A minibinder for RNA polymerase III subunit RPC9

The amino-terminal methionine of the target, DNA-directed RNA polymerase III subunit RPC9 from Leotiomycetes, lies against a helix of an 89-residue minibinder. The target strands that follow it pair with the binder's fourth strand, while a group of target helices meets the face of the binder's sheet. All structures and outcomes here are computed rather than measured, so each binding effect is a prediction.

Target sequence: MKILEAQSATLTNFEVYTHLKDVQTKHRTGGRRPGNLDNVMKELIQYLEEAPSPLAQKPCPYKEDTIRNLLEQLRPYDLTKAEILMIINHRPTSMENLNIIIEELELRFPDENEQWAIIDIVKEVLGAQDAEEMKQAMADNTEIAKKDEQKRQEDEKRRYDAMMMDE

Starting binder: QIFLFSFEVRARDGSRRPVRALLFLVRRPDDPDIADILVVIFEEDERGGRRRYLLPAFVMRVEADDDDELERDLRRYMRREVEEFLRRR

Co-folded model of the target and the binder:
């Protein structure tokens, strides 16, 4: 093996998630697969879909336009590509979380207003739901889906009962 | 082609960390000796079964004409890269 490019691209968690879902759909019916691949992929997808992952927000704010919009709003702050990737993936909505991503944050952005401006942009573009809000929204969506299925079944039964009574 | 590697690496603090590397390989139609590989490297939590990324997912480009040799080379390379990453902590 000869390595031509060790890292020709890096992917956001959203892009990896999209790829995993695509592989799960397209590859279930064919080809030789490593043992436990389906289980490993299921667990990775769950990791990305569940709190505290930013992709667990409901509604999920991550779309192709979202990333472009974030880049446009963050452009004045001269962030590295690696820092922007970590912002996209981890969505730092507190000063503590931003400090984890940007080394020596206070030296790099001495004006605290710039530090808060970055956080405000992240919240606005990538969402601001915390882990507890995401867990509650997921529980509510599950309950809504159950209610919708129950209502659909009740509607089907009413239509069946009405048809039987007409003759 | 999909590869799934499992190995244990020693972190700087001496702990043994179970790691998996999931690789999605696509050979180029115009030059089948060249492959693009999407690499996802993640830790396992033995007690909870939870996964988390060790580093951001990436694509690498390689030249290789033999899939068995490529698999062996990739396994060795991924182990080394994870060990290097964990050593820097």
């Amino acid at each position: 093996m000869k390595i031509l490019e060790a890292q020709s691209a890096t992917l956001t968690n959203f892009e990896v998630y999209t790829h995993l879902k695509d592989v799960q759909t397209k590859h279930r019916t064919g080809g030789r697969r490593p043992g436990n691949l389906d289980n490993v992929m299921k667990e990775l997808i769950q990791y990305l879909e569940e709190a505290p992952s930013p992709l667990a927000q409901k509604p999920c704010p991550y779309k192709e336009d979202t990333i472009r919009n974030l880049l446009e709003q963050l452009r004045p702050y001269d962030l590295t590509k690696a820092e922007i990737l970590m912002i996209i993936n981890h969505r730092p909505t507190s000063m503590e979380n931003l400090n984890i991503i940007i080394e020596e944050l206070e030296l790099r952005f001495p004006d605290e207003n710039e530090q808060w401006a970055i956080i405000d942009i992240v919240k606005e573009v990538l969402g601001a739901q915390d882990a507890e809000e995401m867990k509650q929204a997921m529980a509510d969506n599950t309950e809504i889906a159950k209610k919708d299925e129950q209502k659909r079944q009740e509607d089907e039964k009413r239509r069946y009962d009405a048809m039987m009574m007409d003759e | 082609q999909i590869f799934l590697f499992s190995f244990e690496v020693r972190a700087r603090d001496g702990s043994r960390r179970p790691v998996r590397a999931l690789l999605f390989l696509v050979r180029r139609p115009d030059d089948p000796d060249i492959a693009d590989i999407l690499v996802v490297i993640f830790e396992e939590d033995e007690r909870g079964g939870r996964r988390r990324y060790l580093l951001p997912a990436f694509v690498m480009r390689v030249e290789a004409d033999d899939d068995d040799e490529l698999e062996r080379d990739l396994r060795r390379y991924m182990r080394r890269e994870v060990e290097e990453f964990l050593r820097r902590r």

Every mutation is in the binder, and each mutant is compared with the baseline, the best design so far.

1. Tryptophan in place of Arg50 leaves predicted binding probably indistinguishable from the baseline. The loop arginine has no steady partner, whereas the indole rests on target Glu43, Leu44 and Tyr47. Other contacts shift, with binder Ile2 and Leu4 leaving target Pro34, which may offset the added surface. The mutation is not kept.

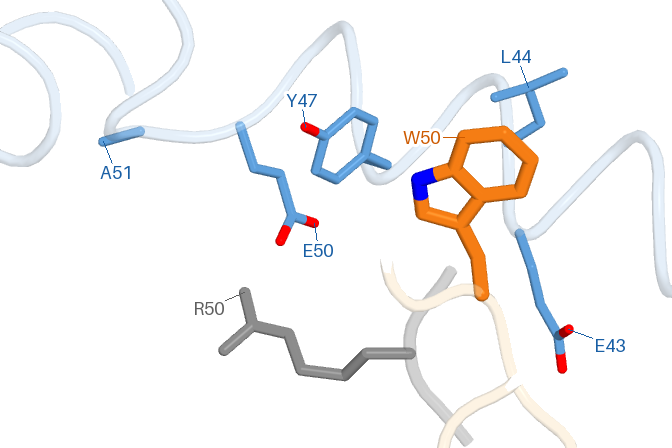
Tryptophan in place of Arg50 near target Glu43, Leu44 and Tyr47, with the old side chain gray, the new orange and target residues blue. The close-ups each come from a single predicted structure, whose polar contacts are dashed; the text follows the consensus of the predictions, so the two can differ.

2. With lysine in place of Arg61, glutamine in place of Glu69 and isoleucine in place of Leu70, modelled affinity hardly moves. Lys61 preserves the fourth strand's backbone hydrogen bonds to target Leu4 and Glu5 and adds a salt bridge to the latter. In the binder helix, Ile70 only grazes target Met1, perhaps cancelling that gain. The baseline stands.

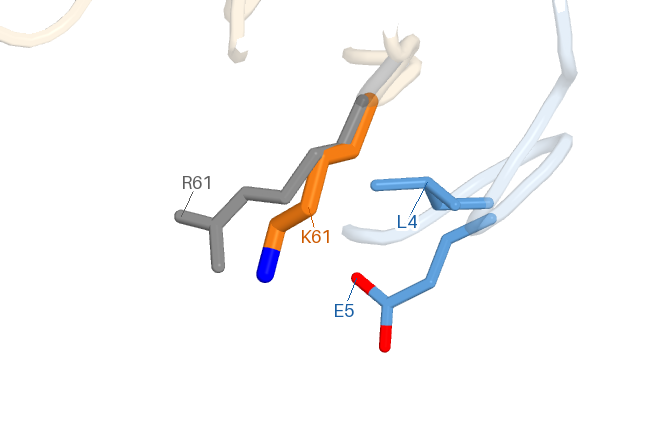
Lysine in place of Arg61, beside target Leu4 and Glu5.

3. Carrying glutamate in place of Arg51, glutamine in place of Val62 and glutamine in place of Glu69, the binder is predicted to bind far worse. No reliable pose emerges. Arg51 pairs with target Glu43 in the baseline, and Val62 covers target Met1 and Ile3, so charge repulsion and a polar group on a nonpolar patch are both plausible causes.

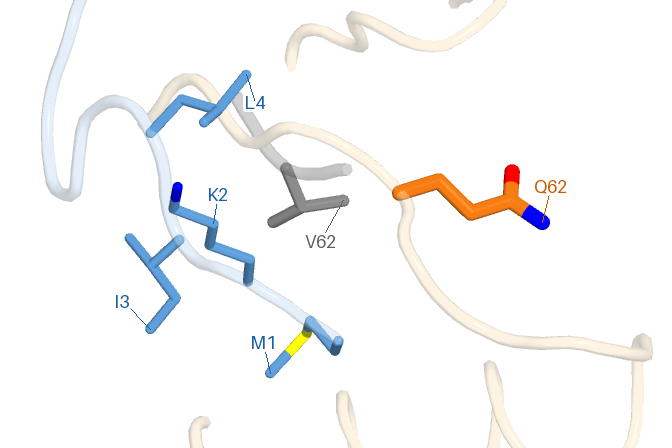
Glutamine in place of Val62, laid onto the earlier pose beside target Met1 and Ile3.

4. Leucine in place of Phe3, valine in place of Leu4 and glycine in place of Leu22 amount to a large predicted loss, with no dependable pose. In the baseline, binder Leu4 meets target Pro34 and Val40, while the other two make only glancing contact. Smaller side chains may hollow out this face, and glycine may destabilize the second strand.

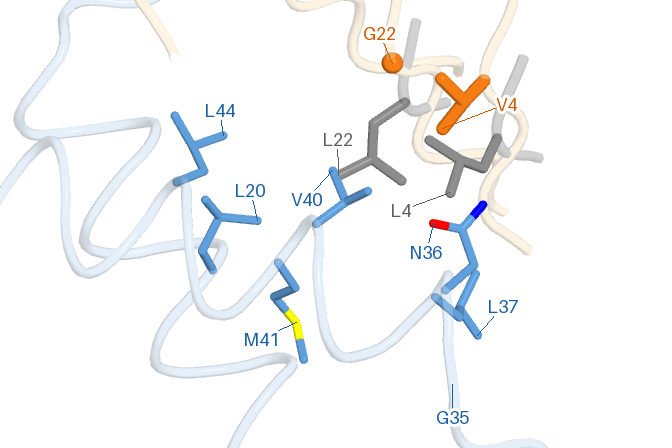
Valine in place of Leu4 and glycine in place of Leu22, facing target Leu37, Val40 and Met41.

5. Modelling leucine in place of Phe24 suggests far poorer binding. The second-strand phenyl ring lies against target His19, Leu20 and Val23, all of which leucine scarcely reaches. This single mutation isolates the position, and the likely explanation is that the target helix needs the reach and broad face of the ring.

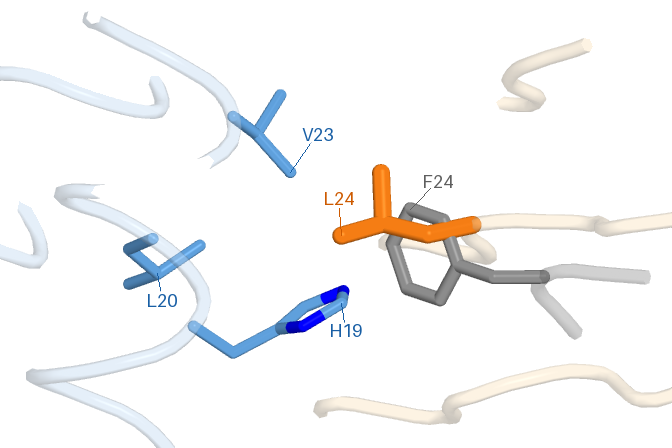
Leucine in place of Phe24, opposite target His19, Leu20 and Val23.

6. Leucine in place of Ile34, tyrosine in place of Gly49 and tryptophan in place of Glu63 make no appreciable difference to computed binding. Trp63 keeps the backbone bond to target Lys2 and adds packing there. However, third-strand Leu34 loosens its contact with target Leu4, and Tyr49 in the loop merely brushes target Glu43. None is retained.

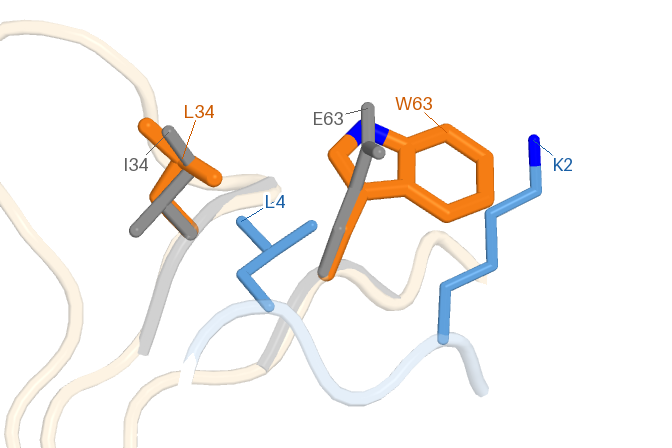
Tryptophan in place of Glu63 and leucine in place of Ile34, near target Lys2 and Leu4.

7. Glutamine in place of Ile2, methionine in place of Arg50 and glutamine in place of Glu63 give predicted binding probably level with the baseline. Gln2 keeps target Leu37 but loses Pro34, Met50 reaches target Leu44 and Tyr47, and Gln63 behaves like the glutamate. Binder Arg51 gives up its salt bridge to target Glu43. Gains and losses appear to balance.

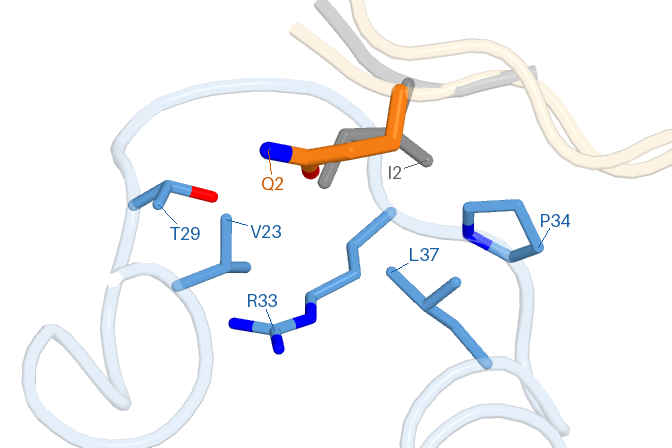
Glutamine in place of Ile2, near target Arg33, Pro34 and Leu37.

8. With leucine in place of Ala57, tyrosine in place of Glu69 and leucine in place of Tyr77, expected affinity falls steeply. The mutant cannot be placed with confidence. Baseline Ala57 bonds through its backbone to target Leu11, so extra bulk might disturb the strand pairing. Removing the Tyr77 ring from target Met1 and Ile3 could also contribute.

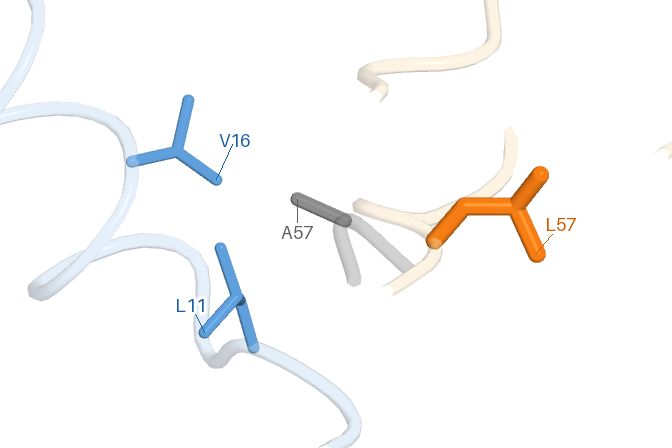
Leucine in place of Ala57, beside target Leu11 and Val16.

9. With arginine in place of Glu69, the modelled binder plausibly binds as before. Neither side chain at this helix position makes steady contact with the target, which probably explains why even a reversal of charge passes without effect.

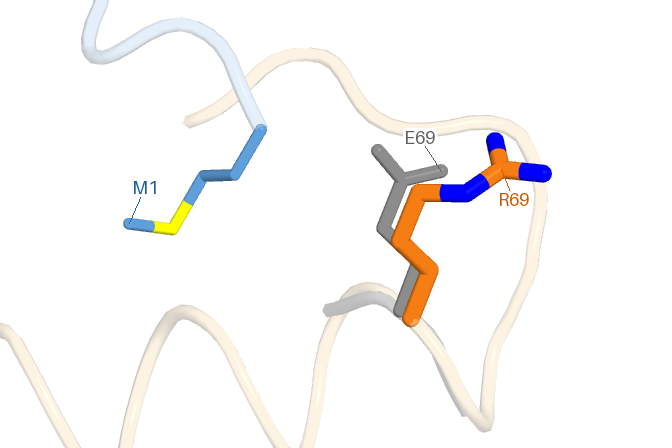
Arginine in place of Glu69, shown with target Met1.

10. Glycine in place of Glu63 counts as neutral for predicted binding. Its packing against target Leu4 disappears, as does that of binder Met60 against target Ile3, but the backbone hydrogen bond to target Lys2 survives. Together with mutants 6 and 7, this suggests that the position contributes mainly through its backbone.

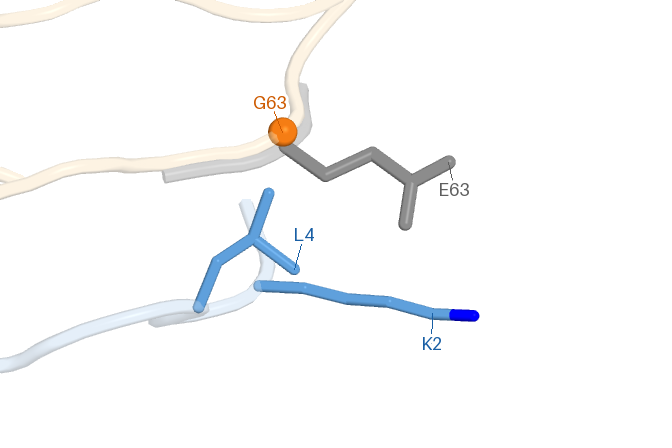
Glycine in place of Glu63, beside target Lys2 and Leu4.

11. Modelling isoleucine in place of Arg52, glutamine in place of Tyr53 and tyrosine in place of Phe58 suggests unchanged binding. All three lie in the fourth strand. Tyr58 covers target Gln7 and Thr10 as phenylalanine does, Gln53 has a weaker contact with target Asn13, and Ile52 stays at the fringe of target Tyr47. The starting design remains the baseline.

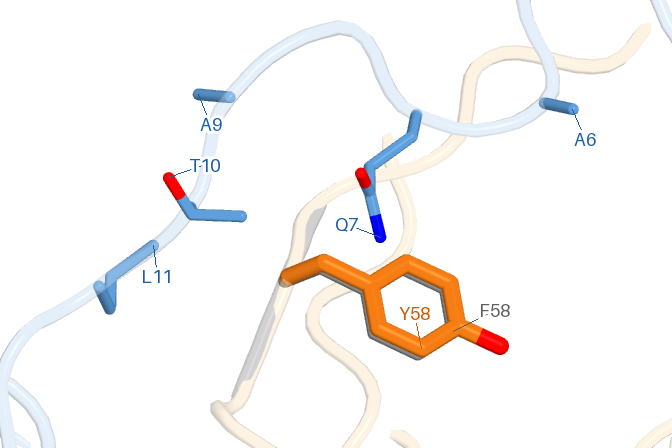
Tyrosine in place of Phe58, near target Gln7 and Thr10.

12. Tryptophan in place of Leu38, glycine in place of Arg50 and valine in place of Tyr53 leave computed binding much the same. Third-strand Trp38 retains target Leu11 and His19, suggesting room for a larger residue. Val53 trades target Asn13 for Tyr47, and Gly50 remains free. Contacts gained around target Leu11 and Val16 accompany losses at target Thr10 and Met1.

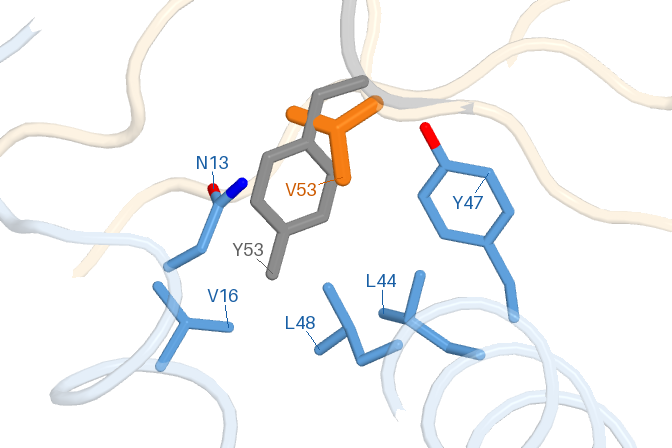
Valine in place of Tyr53, near target Asn13, Leu44 and Tyr47.

13. Aspartate in place of Pro56 gives predicted binding probably tighter than the baseline. Proline rests on target Leu85, whereas aspartate only skims target Gln7. Binder Val40 and Val59 gain target Val16 and Leu11 respectively, though other contacts lapse, including the Arg51 salt bridge. Mutant 12 has those same gains without benefit, so contacts alone do not explain the result. Removing proline, which lacks a backbone NH, may let the fourth strand settle more regularly. This mutant becomes the baseline.

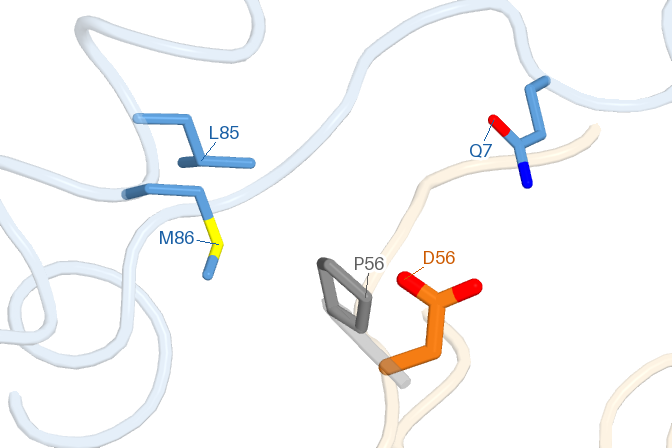
Aspartate in place of Pro56, with target Gln7, Leu85 and Met86.

14. With glutamate in place of Ile2, glutamate in place of Val26 and isoleucine in place of Leu38, modelled affinity rises. Glu2 keeps target Leu37 but loses Pro34, Glu26 has no steady partner, and Ile38 retains target Leu11 and His19. Binder Phe24 now also reaches target Met41. That packing, or attraction between Glu2 and nearby target Arg33, may help, but the effects cannot be separated. All three mutations are carried forward.

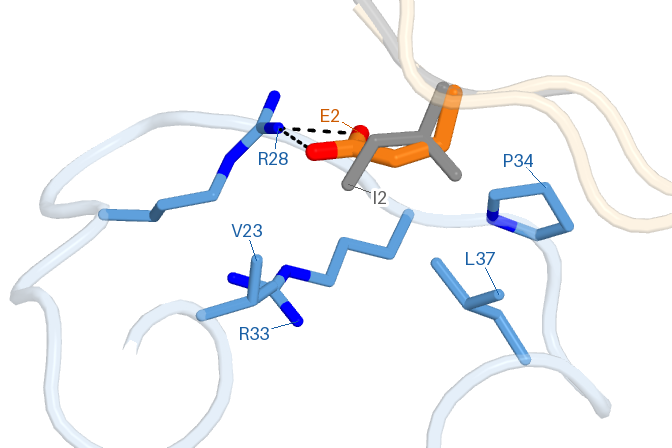
Glutamate in place of Ile2, near target Arg28, Arg33 and Leu37.

15. Carrying tyrosine in place of Gln1, methionine in place of Phe42 and glutamate in place of Asp73, the modelled binder plausibly binds worse. Position 1 stays unengaged, Met42 still meets target Val40 and Leu44, and Glu73 preserves the hydrogen bond and packing at target Met1. The contacts offer no clear reason for the decline, and the mutant is dropped.

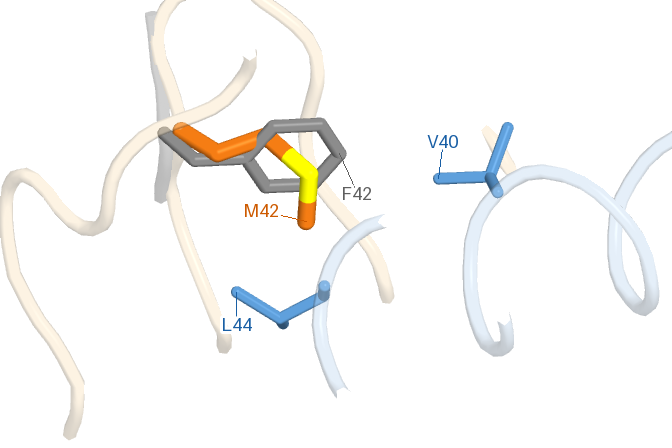
Methionine in place of Phe42, facing target Val40 and Leu44.

16. Tyrosine in place of Val40 rates as neutral for expected binding. The third-strand valine touches target Val16, while tyrosine extends to target Leu20 and His19 and hydrogen-bonds to the histidine. The cost of stripping water from these polar groups may cancel the benefit. Valine stays.

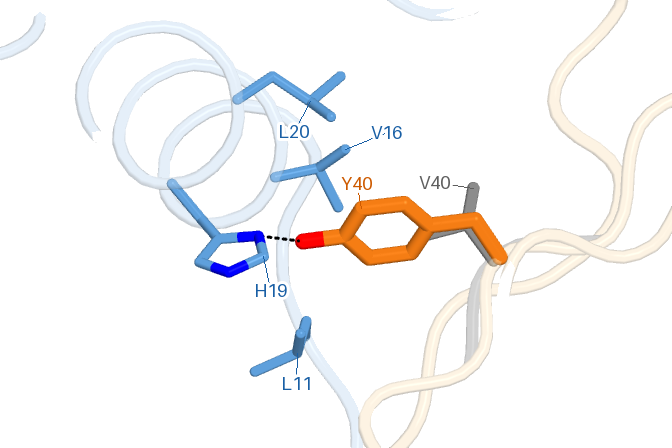
Tyrosine in place of binder Val40, near target Val16, His19 and Leu20.

17. Modelling leucine in place of Phe24, alanine in place of Arg52 and valine in place of Leu54 suggests poorer binding. Leu24 again makes only faint contact with the target helix. Ala52 keeps target Glu43 and Leu44 but forfeits the salt bridge that arginine forms in this baseline, while Val54 settles against target Tyr47. Given mutant 5, the missing ring is the likeliest cause.

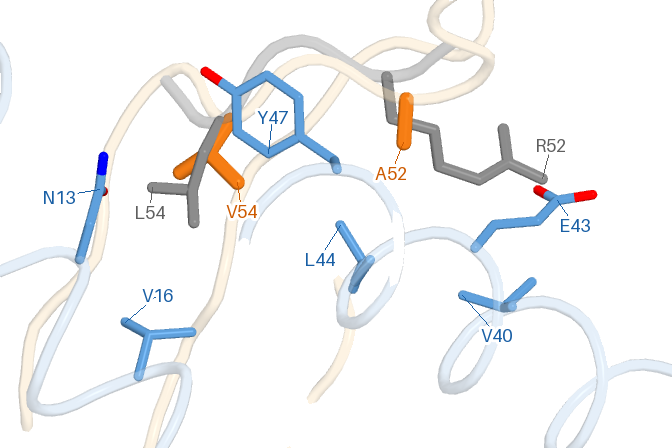
Alanine in place of Arg52 and valine in place of Leu54, near target Glu43, Leu44 and Tyr47.

18. Alanine in place of Phe42, leucine in place of Arg52 and glutamine in place of Tyr53 improve predicted binding. Ala42 keeps target Leu44 but releases target Val40, which binder Leu52 and Leu22 now cover. Gln53 rests on target Tyr47, and binder Leu4 gains target Asn36 and Leu37. A smaller residue at 42 may let its neighbours close in, outweighing the lost salt bridge to target Glu43, although no mutation is isolated. All three are kept.

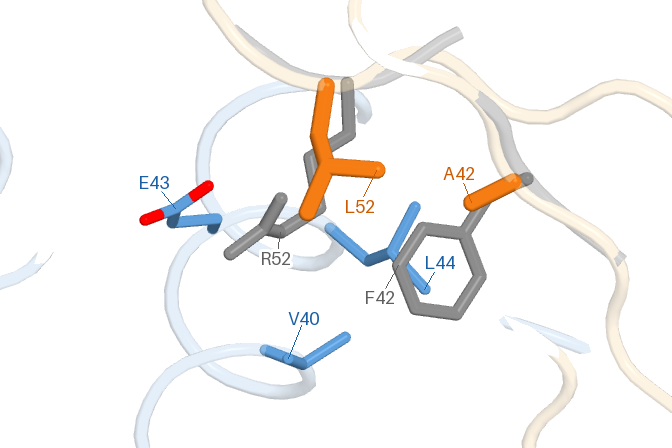
Leucine in place of Arg52 and alanine in place of Phe42 near target Val40, Glu43 and Leu44, with the old binder laid onto the new pose.

Mutant 18 is the best design overall and is predicted to bind far better than the start, with a confidently modelled interface. It carries Glu2, Glu26, Ile38, Ala42, Leu52, Gln53 and Asp56.

Final binder: QEFLFSFEVRARDGSRRPVRALLFLERRPDDPDIADIIVVIAEEDERGGRRLQLLDAFVMRVEADDDDELERDLRRYMRREVEEFLRRR

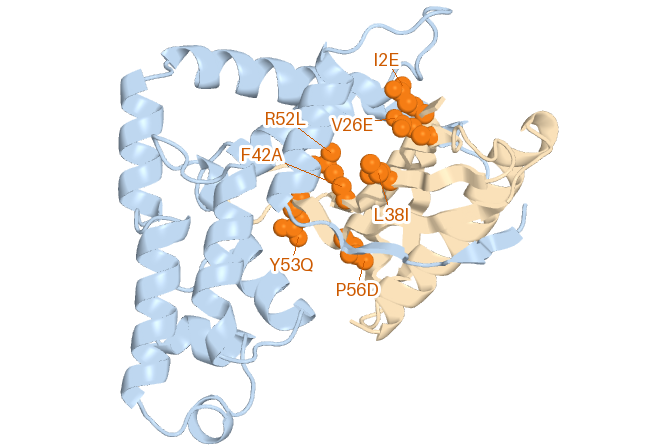
The final complex, with the target pale blue, the binder pale orange and side chains that differ from the start as orange spheres.

The predictions favor a binder that pairs a strand with the target's amino terminus, through backbone hydrogen bonds at binder positions 57, 59, 61 and 63. Aspartate is preferred to proline at 56, while the side chain at 63 can vary widely. Binder Val62, Leu70, Leu74 and Tyr77 give nonpolar cover to target Met1 and Ile3, and binder Asp73 bonds to the methionine's backbone.

Against the target helices, the models favor an aromatic ring at binder position 24, supported by aliphatic residues at 4, 22, 38, 40 and 54. Alanine at 42 with leucine at 52 suits the patch around target Val40 and Leu44, and glutamate at 2 forms a salt bridge with target Arg33 in the final model.

The clearest thing to avoid is leucine in place of Phe24. Combinations that shrink positions 4 and 22, enlarge 57 while removing the ring at 77, or make 62 polar while reversing the charge at 51 also fare badly. Extra contacts from the loop at 50 or a larger residue at 40 bring no predicted gain on their own.